# Tuning a minibinder against Suttonella RecO

Target, the DNA repair protein RecO (possibly one domain of it): MLHFDREPAFVLKRTPYKENQYLIDLLSLNHGKIRGIARIGKQKTHRETENFAPFRELAISGQQKSELAQLWQSDILQSYNISGKNWLSASYVNELLLLYAAPETDAQLYRLYQTCLQYPNHAHLRQLEWYLIRELGLIPEREQHAAYYQIHAQEGWLLLQAAKQGFAHELVSALEAEHLLLEHPQLTAYLQSLLRHHGNTPRSKQTAHALLQLLRS

Starting binder: MSEELLKEFEKLPKMNPEELWDALDKFVQKALKWKKKNGNGKAFPSPFDKELVKLLIEFVKIFYK

Predicted structure:
């Protein structure tokens, strides 16, 4: 049984659950991802449940006896202004964590998430994606040197196979050395290709592709 | 039809983040149909729509250069 009192956390997702509850997905500083139930009510003994909304840093209280925590108190530590330019990017970041963050995350992910909410630029978003790839064990292995590689999945792990076309040697080598090579034109596609092997393509990426089609003449 | 698209477009920034992707996908599909029917893609008729279009372009750039 886990008990937490004023644990720093962000709401990643809030879903109506039954008639009088929310199902809350949280990223906590000290306890990784937490999934819990908070009551909706006009009785103000739980008025802090109104604070469970995305893009807020909260001090949450509750306990977890099973897969779902019971959440009964929260205070707002900080709200991020996500309207305007950043709300799509912030929603993408939340989706990445929902899809790819392991339940037992650490404070490094928490701080990287804060950075991505505040500054969702190319560098920070690629850092987040790479962090998740490493934590999932999705770093592919290569057995030979080649000019280009393609990703091949075999029984739960990834291999880089020499190919006539594909991801460039310099990109692969840089990432093996923990250098993101932010200027490389294949970086984003490479990271996305690795994440794809863990699960479905994010809804945000599918929507971005559809938006690209809309924006063309 | 364009009035209907404008109403949906103006709701996007106010939507719950959980429902955003479904709503945006539906908006995009309706806008694509309108653009195809009218031949010029005049899906964004107001200055407010232009600012949201800029936001959508910046979002697409996260994934595509």
């Amino acid at each position: 049984m886990l008990h937490f009192d004023r644990e720093p956390a962000f709401v990643l997702k809030r879903t109506p659950y039954k008639e009088n509850q929310y199902l809350i997905d949280l990223l906590s500083l000290n306890h990784g991802k937490i999934r819990g139930i908070a009551r909706i009510g006009k009785q103000k003994t739980h008025r802090e449940t109104e604070n469970f909304a995305p893009f807020r840093e909260l001090a949450i209280s509750g306990q977890q006896k099973s897969e779902l925590a019971q959440l009964w108190q929260s205070d707002i530590l900080q709200s991020y202004n996500i309207s305007g330019k950043n709300w799509l990017s912030a929603s993408y970041v939340n989706e990445l964590l929902l899809l790819y963050a392991a339940p037992e995350t650490d404070a490094q992910l928490y701080r990287l998430y804060q950075t991505c909410l505040q500054y969702p630029n190319h560098a920070h978003l690629r850092q987040l994606e790479w962090y998740l790839i490493r934590e999932l064990g999705l770093i592919p292995e290569r057995e030979q040197h080649a000019a280009y590689y393609q990703i091949h999945a075999q029984e739960g792990w990834l291999l880089l196979q020499a190919a006539k076309q594909g991801f460039a040697h310099e990109l692969v080598s840089a990432l093996e050395a923990e250098h993101l090579l932010l200027e490389h034109p294949q970086l984003t596609a490479y990271l996305q290709s690795l994440l794809r092997h863990h699960g479905n393509t994010p809804r945000s990426k599918q929507t971005a592709h559809a938006l690209l089609q809309l924006l063309r003449s | 039809m364009s009035e209907e698209l404008l109403k949906e477009f103006e709701k996007l920034p106010k939507m719950n983040p959980e429902e955003l992707w479904d709503a945006l996908d539906k908006f995009v599909q309706k806008a694509l149909k309108w653009k195809k029917k009218n031949g010029n893609g005049k899906a964004f008729p107001s200055p407010f729509d232009k600012e949201l279009v800029k936001l959508l372009i910046e979002f697409v750039k996260i994934f595509y250069k």

The binder's second and third helices lie against helical parts of the target, chiefly Trp87 to Tyr92 and Arg203 to Leu215. All structures and binding outcomes here are computational predictions, not experimental measurements. Each variant is built on, and compared with, the best design so far; replacements are always in the binder.

## Variant 1

Problem: Loop residue Pro13 touches target Trp87. In helix 3, Leu55 contacts target Gly84, Lys85 and Trp87, and Leu56 meets Leu211. What do p.Pro13Arg, p.Leu55Ile and p.Leu56Ile do?

Solution: The trio is expected to enhance affinity and is kept. Arg13 retains target Trp87 and hydrogen-bonds to the Ser83 backbone, Ile55 rests on Lys85 and Leu88, and Ile56 adds Leu215. Both polar and nonpolar contacts may contribute.

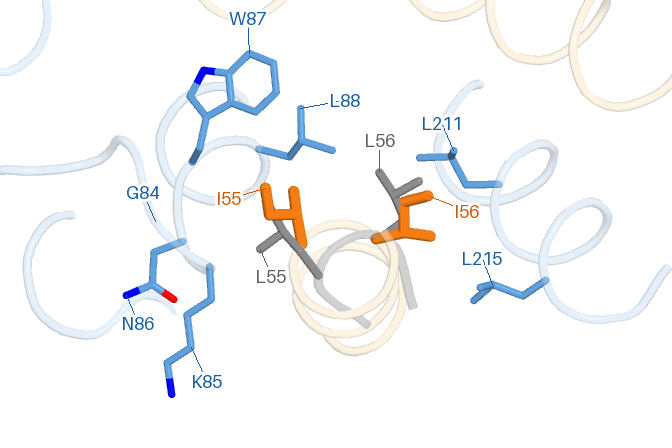
p.Leu55Ile and p.Leu56Ile near target Lys85, Leu88, Leu211 and Leu215, with old side chains gray, new ones orange and target residues blue. Dashes in these pictures mark polar contacts in a single prediction; the text goes by what most predictions agree on, which may be fewer bonds.

## Variant 2

Problem: Loop residue Lys14 has no stable contact, while Glu58 in helix 3 leans on target Lys85. What follows from p.Lys14Gly and p.Glu58Ser?

Solution: Affinity is expected to rise, and both stay. Gly14 only grazes target Pro54. Ser58 hydrogen-bonds to target Asn86 and the Lys85 backbone, which a short hydroxyl side chain may reach more easily.

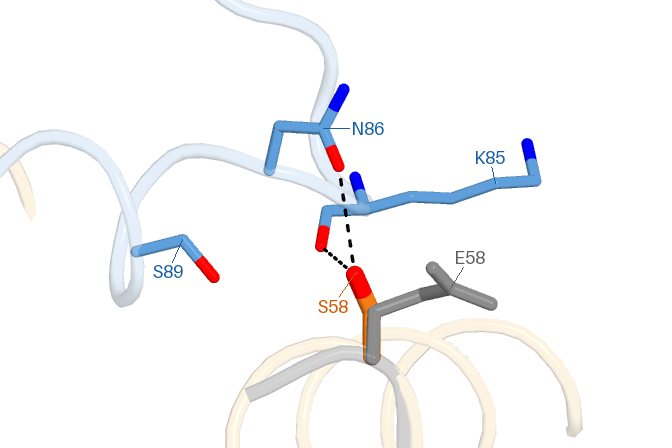
p.Glu58Ser beside target Lys85, Asn86 and Ser89.

## Variant 3

Problem: In helix 3, Ile56 touches target Leu211 and Leu215, and Phe59 sits among Leu88, Ser89, Ser204, Ala208 and Leu211. How do p.Ile56Leu and p.Phe59Glu fare?

Solution: They are expected to reduce affinity sharply and are dropped. No reliable bound structure emerges, plausibly because a charge enters a largely nonpolar pocket.

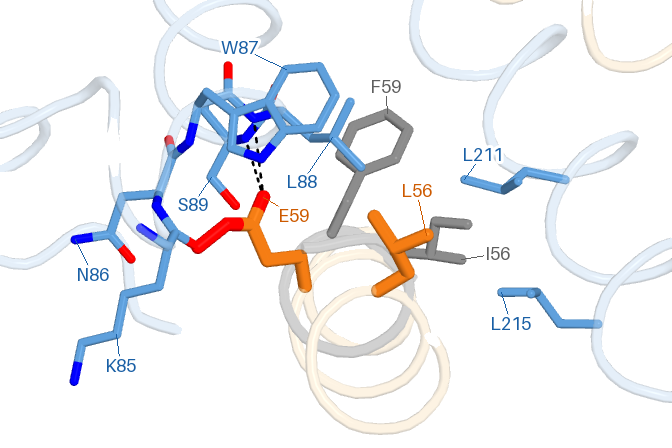
p.Phe59Glu and p.Ile56Leu near target Leu88, Leu211 and Leu215.

## Variant 4

Problem: Asp25 in helix 2 forms a salt bridge with target Arg203 and a hydrogen bond with Thr207; loop residue Phe44 touches Leu214. What about p.Asp25Tyr with p.Phe44Ile?

Solution: Lower affinity is expected, so neither stays. Tyr25 lies on target Gln206 and Ala210, and Ile44 loses contact. Giving up the charge pair may be the cost.

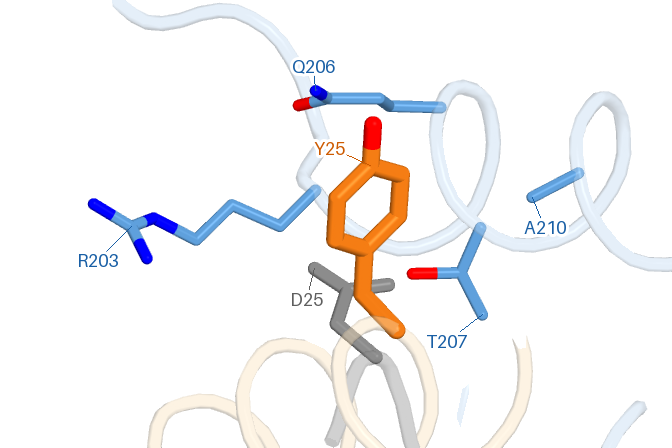
p.Asp25Tyr by target Arg203, Gln206, Thr207 and Ala210.

## Variant 5

Problem: Glu18 in helix 2 brushes target Arg203. In helix 3, Glu51 has no steady partner and Ile56 contacts target Leu211 and Leu215. What do p.Glu18Arg, p.Glu51Gln and p.Ile56Leu bring?

Solution: This set is expected to reduce affinity and is discarded. Gln51 remains unengaged and Leu56 keeps both leucines. Arg18 lies against target Arg203, where like charges may repel.

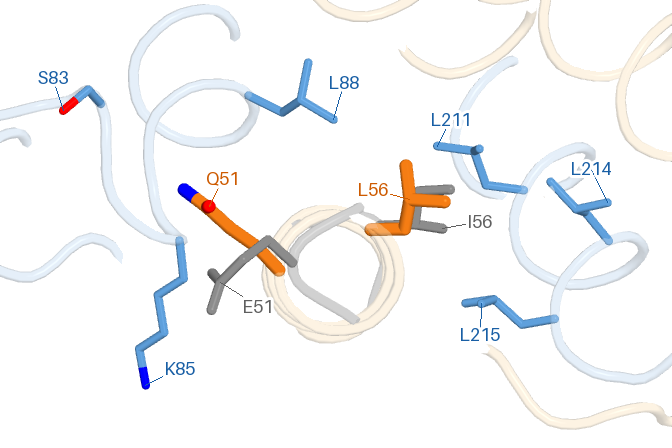
p.Ile56Leu and p.Glu51Gln with target Lys85, Leu211 and Leu215.

## Variant 6

Problem: Trp21 in helix 2 touches target Ser91, Tyr92, Arg203, Ser204 and Thr207 and hydrogen-bonds to Glu95. Ile62 in helix 3 contacts target Ser89, Tyr92 and Leu125. How do p.Trp21Tyr and p.Ile62Leu compare?

Solution: A large drop in affinity is expected, and both are rejected. Tyr21 loses target Ser91 and Tyr92 and hydrogen-bonds to Ser204 instead of Glu95. Leu62 trades Tyr92 for Asn121. Uncovering target Tyr92 may matter, but neither replacement is isolated.

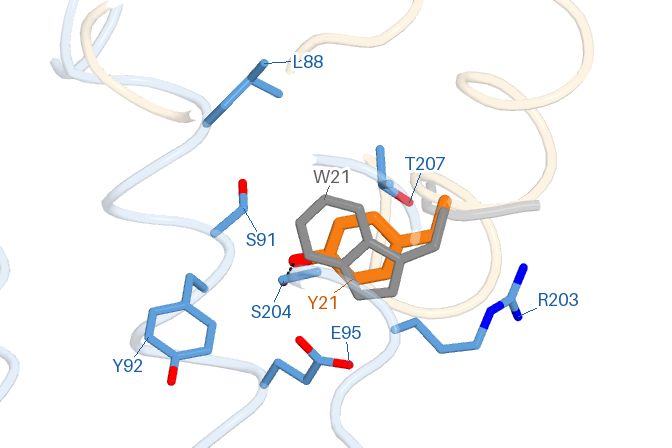
p.Trp21Tyr among target Tyr92, Glu95, Arg203 and Ser204.

## Variant 7

Problem: Loop residue Asn16 hydrogen-bonds to the target Arg14 backbone, Lys35 in helix 2 bonds to Leu214 and Ser217, and Phe59 lies between Leu88 and Leu211. What results from p.Asn16Trp, p.Lys35Leu and p.Phe59Ala?

Solution: The variant is expected to reduce affinity greatly and is set aside. Its placement is uncertain; lost hydrogen bonds and an emptied pocket could both be responsible.

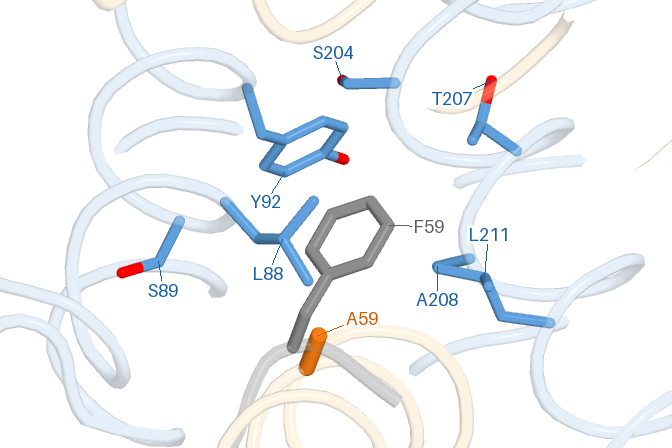
p.Phe59Ala amid target Leu88, Ala208 and Leu211.

## Variant 8

Problem: Leu20 in helix 2 touches target Trp87, Ile55 spans Gly84, Lys85, Trp87 and Leu88, and Ile56 meets Leu211 and Leu215. What do p.Leu20Val, p.Ile55Leu and p.Ile56Leu change?

Solution: Affinity is expected to stay about level, and they are not adopted. Val20 keeps target Trp87, Leu55 loses only Gly84, and Leu56 loses Leu215. These positions seem to tolerate similar aliphatic side chains.

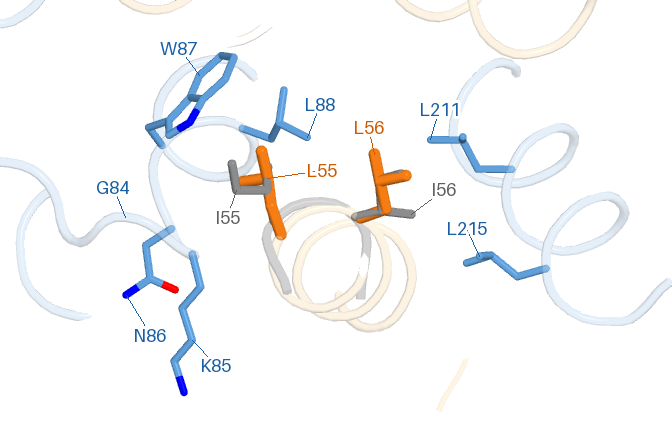
p.Ile55Leu and p.Ile56Leu near target Trp87, Leu88 and Leu211.

## Variant 9

Problem: In helix 2, Leu20 rests on target Trp87 and Leu32 on Leu214. What is the effect of p.Leu20Ile and p.Leu32Tyr?

Solution: The pair is expected to enhance affinity and is carried forward. Both residues keep the same partners, so the contacts leave the gain unexplained.

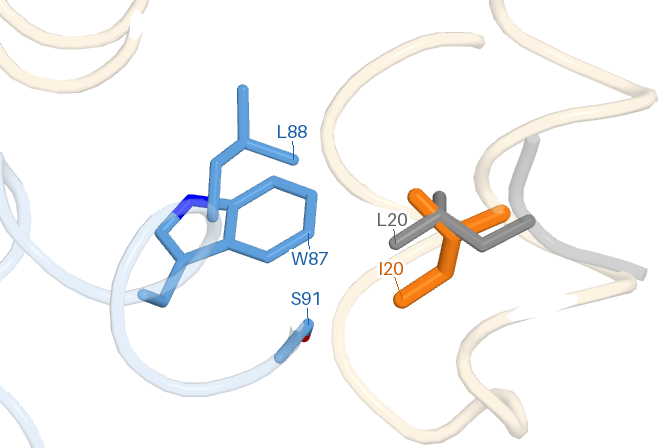
p.Leu20Ile beside target Trp87, Leu88 and Ser91.

## Variant 10

Problem: Trp21 covers target Tyr92 and Arg203, among others, and bonds to Glu95. Ala31 in helix 2 touches target Leu214, and Phe44 touches Leu214 and Leu215. How do p.Trp21Leu, p.Ala31Val and p.Phe44Val perform?

Solution: Together they are expected to enhance affinity, and all are retained. Leu21 keeps only target Arg203 and Thr207, and Val44 disengages. Val31 holds target Leu214, which binder Val28 and Lys35 now also engage. A closer fit there may outweigh the losses.

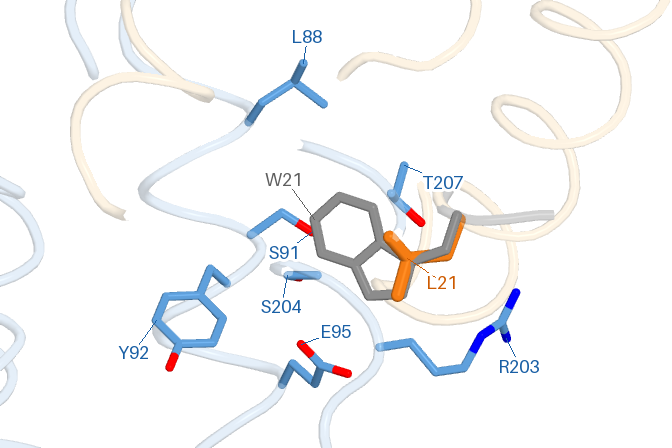
p.Trp21Leu near target Tyr92, Glu95, Arg203 and Thr207.

## Variant 11

Problem: Tyr32 touches target Leu214; Ile55 contacts Lys85, Trp87 and Leu88; Phe59 meets Leu88, Ser204, Thr207, Ala208 and Leu211. What happens with p.Tyr32Phe, p.Ile55Met and p.Phe59Leu?

Solution: Much weaker affinity is expected, and none is kept. Phe32 retains target Leu214, but Met55 loses contact and Leu59 reaches only Lys85, Leu88 and Leu211. As with glutamate and alanine, position 59 may need its aromatic ring.

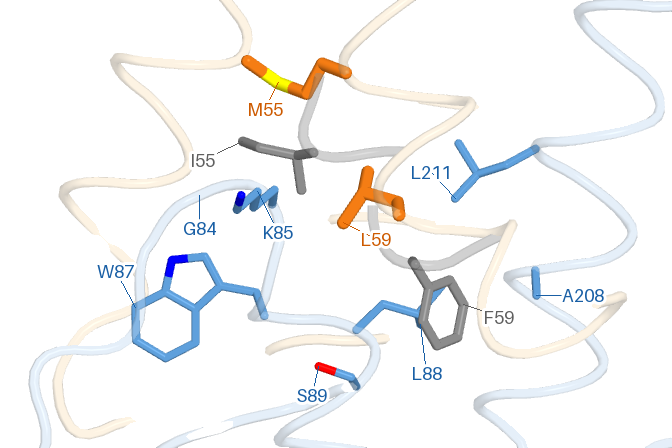
p.Phe59Leu and p.Ile55Met near target Lys85, Leu88 and Leu211.

## Variant 12

Problem: Ala23 in helix 2 has no lasting contact, while Ile62 lies against target Ser89, Tyr92 and Leu125. Where do p.Ala23Val and p.Ile62Leu lead?

Solution: They are expected to reduce affinity steeply and are dropped, with no dependable complex modelled. Leu62 also appears in variant 6, suggesting that isoleucine's branching fits here, though Val23 could contribute.

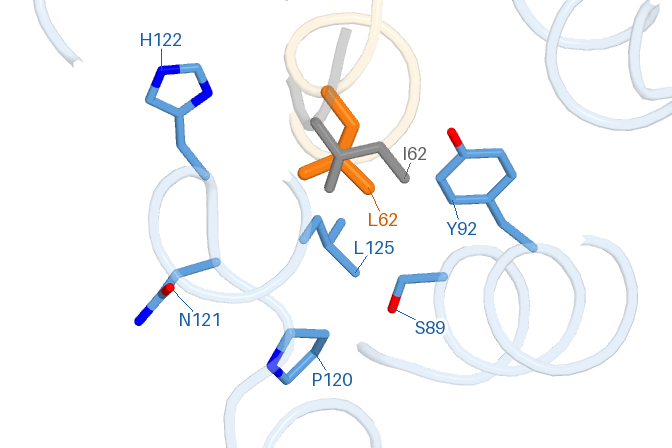
p.Ile62Leu among target Ser89, Tyr92 and Leu125.

## Variant 13

Problem: Ile20 now only skims target Trp87, Leu88 and Ser91, and Val60 in helix 3 contacts Ala208 and Leu212. What comes of p.Ile20Met and p.Val60Leu?

Solution: Affinity is expected to fall heavily, so both are discarded. The binder cannot be placed with confidence; perhaps the longer side chains crowd the interface.

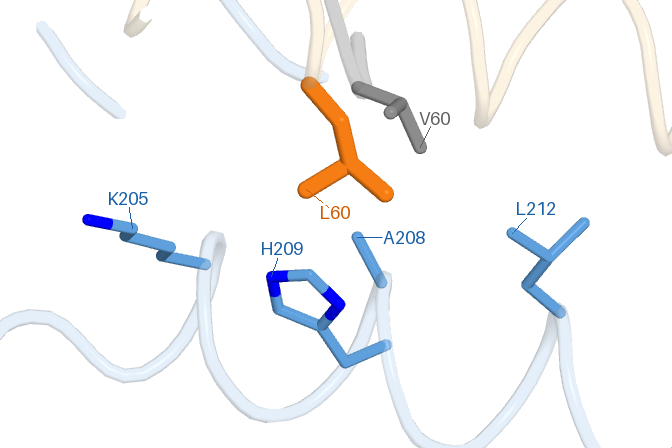
p.Val60Leu facing target Ala208 and Leu212.

## Variant 14

Problem: Leu12 in helix 1 and Arg13 both touch target Trp87, Arg13 bonds to the Gly84 backbone, and Ile57 in helix 3 grazes Leu215. What do p.Leu12Lys, p.Arg13Lys and p.Ile57Gln do?

Solution: The set is expected to reduce affinity severely and is rejected. None of the new residues holds a contact. Lysines may cover the target's tryptophan less well than leucine and arginine's flat guanidinium group.

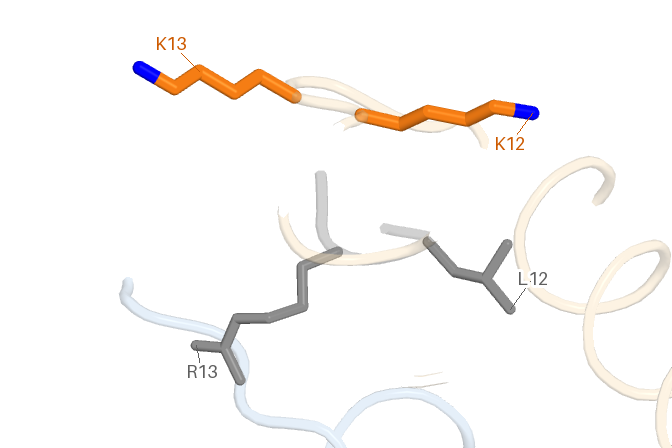
p.Arg13Lys and p.Leu12Lys, with the old binder overlaid on the new pose and no target residue near enough to draw.

## Variant 15

Problem: Leu5 in helix 1 has no steady contact. In helix 2, Pro17 touches target Asn94, Glu95 and Leu98, and Leu24 touches Thr207. How do p.Leu5Phe, p.Pro17Ile and p.Leu24Phe fare?

Solution: Reduced affinity is expected, and they are not kept. Phe5 stays unengaged, Ile17 meets target Ser91 and Glu95, and Phe24 turns to Leu88 and Leu211. The added bulk may shift helix 2.

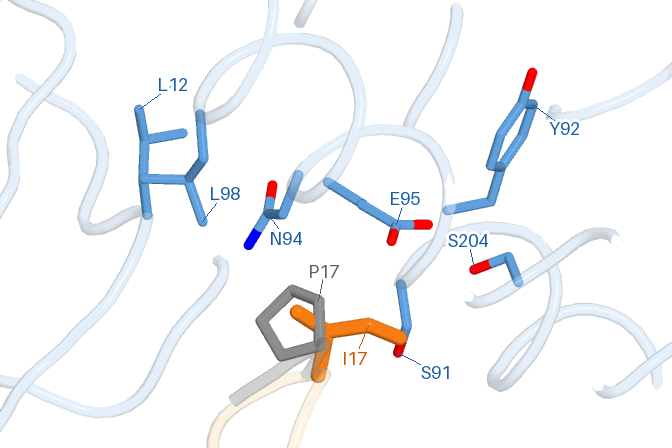
p.Pro17Ile near target Ser91, Asn94, Glu95 and Leu98.

## Variant 16

Problem: Tyr32 lies on target Leu214, and Ser58 hydrogen-bonds to Lys85 and Asn86. What follows from p.Tyr32Arg and p.Ser58Ala?

Solution: Affinity is expected to be essentially unchanged, and neither is adopted. Arg32 brushes target Ala210, Gln213 and Leu214, while Ala58 touches Lys85 without hydrogen bonds. Small size at 58 may therefore matter more than the hydroxyl.

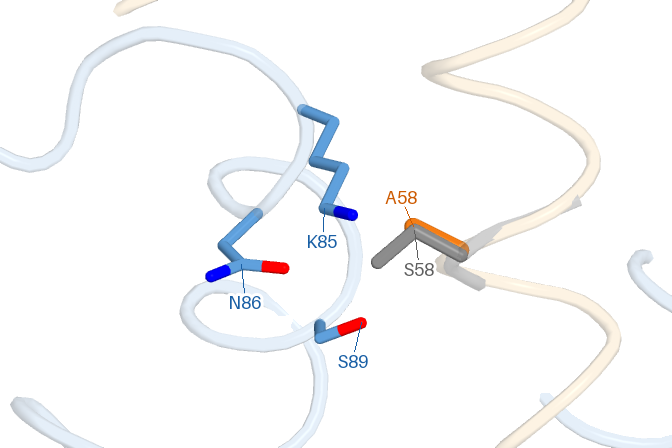
p.Ser58Ala beside target Lys85, Asn86 and Ser89.

## The final design and its target

The overall best is variant 10, which also carries the replacements of variants 1, 2 and 9. Its interface is confidently modelled, and it is expected to enhance affinity greatly over the start.

Final binder: MSEELLKEFEKLRGMNPEEILDALDKFVQKVYKWKKKNGNGKAVPSPFDKELVKIIISFVKIFYK

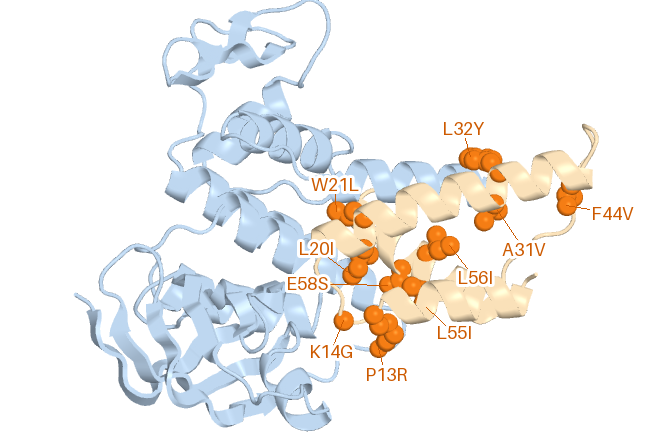
The final complex, with the target pale blue, the binder pale orange and side chains that differ from the start as orange spheres.

Replacements always came in groups, so preferences at single positions are inferences. The predictions favor a nonpolar helix 3: Phe59 between target Leu88 and Leu211, Ile62 against Tyr92 and Leu125, compact Val60 at Ala208, and isoleucine or leucine at 55 and 56. Binder Phe63 and Tyr64, never varied, extend this face.

Around it, they favor binder Leu12 and Arg13 on target Trp87, Pro17 by Leu98, acidic side chains facing Arg203, Val28 and Val31 on Leu214, and a small residue at 58. Binder position 21 need not be aromatic, and 32 appears permissive. They disfavor removing the ring at 59, leucine at 60 or 62, lysines at 12 and 13, and positive charge beside target Arg203.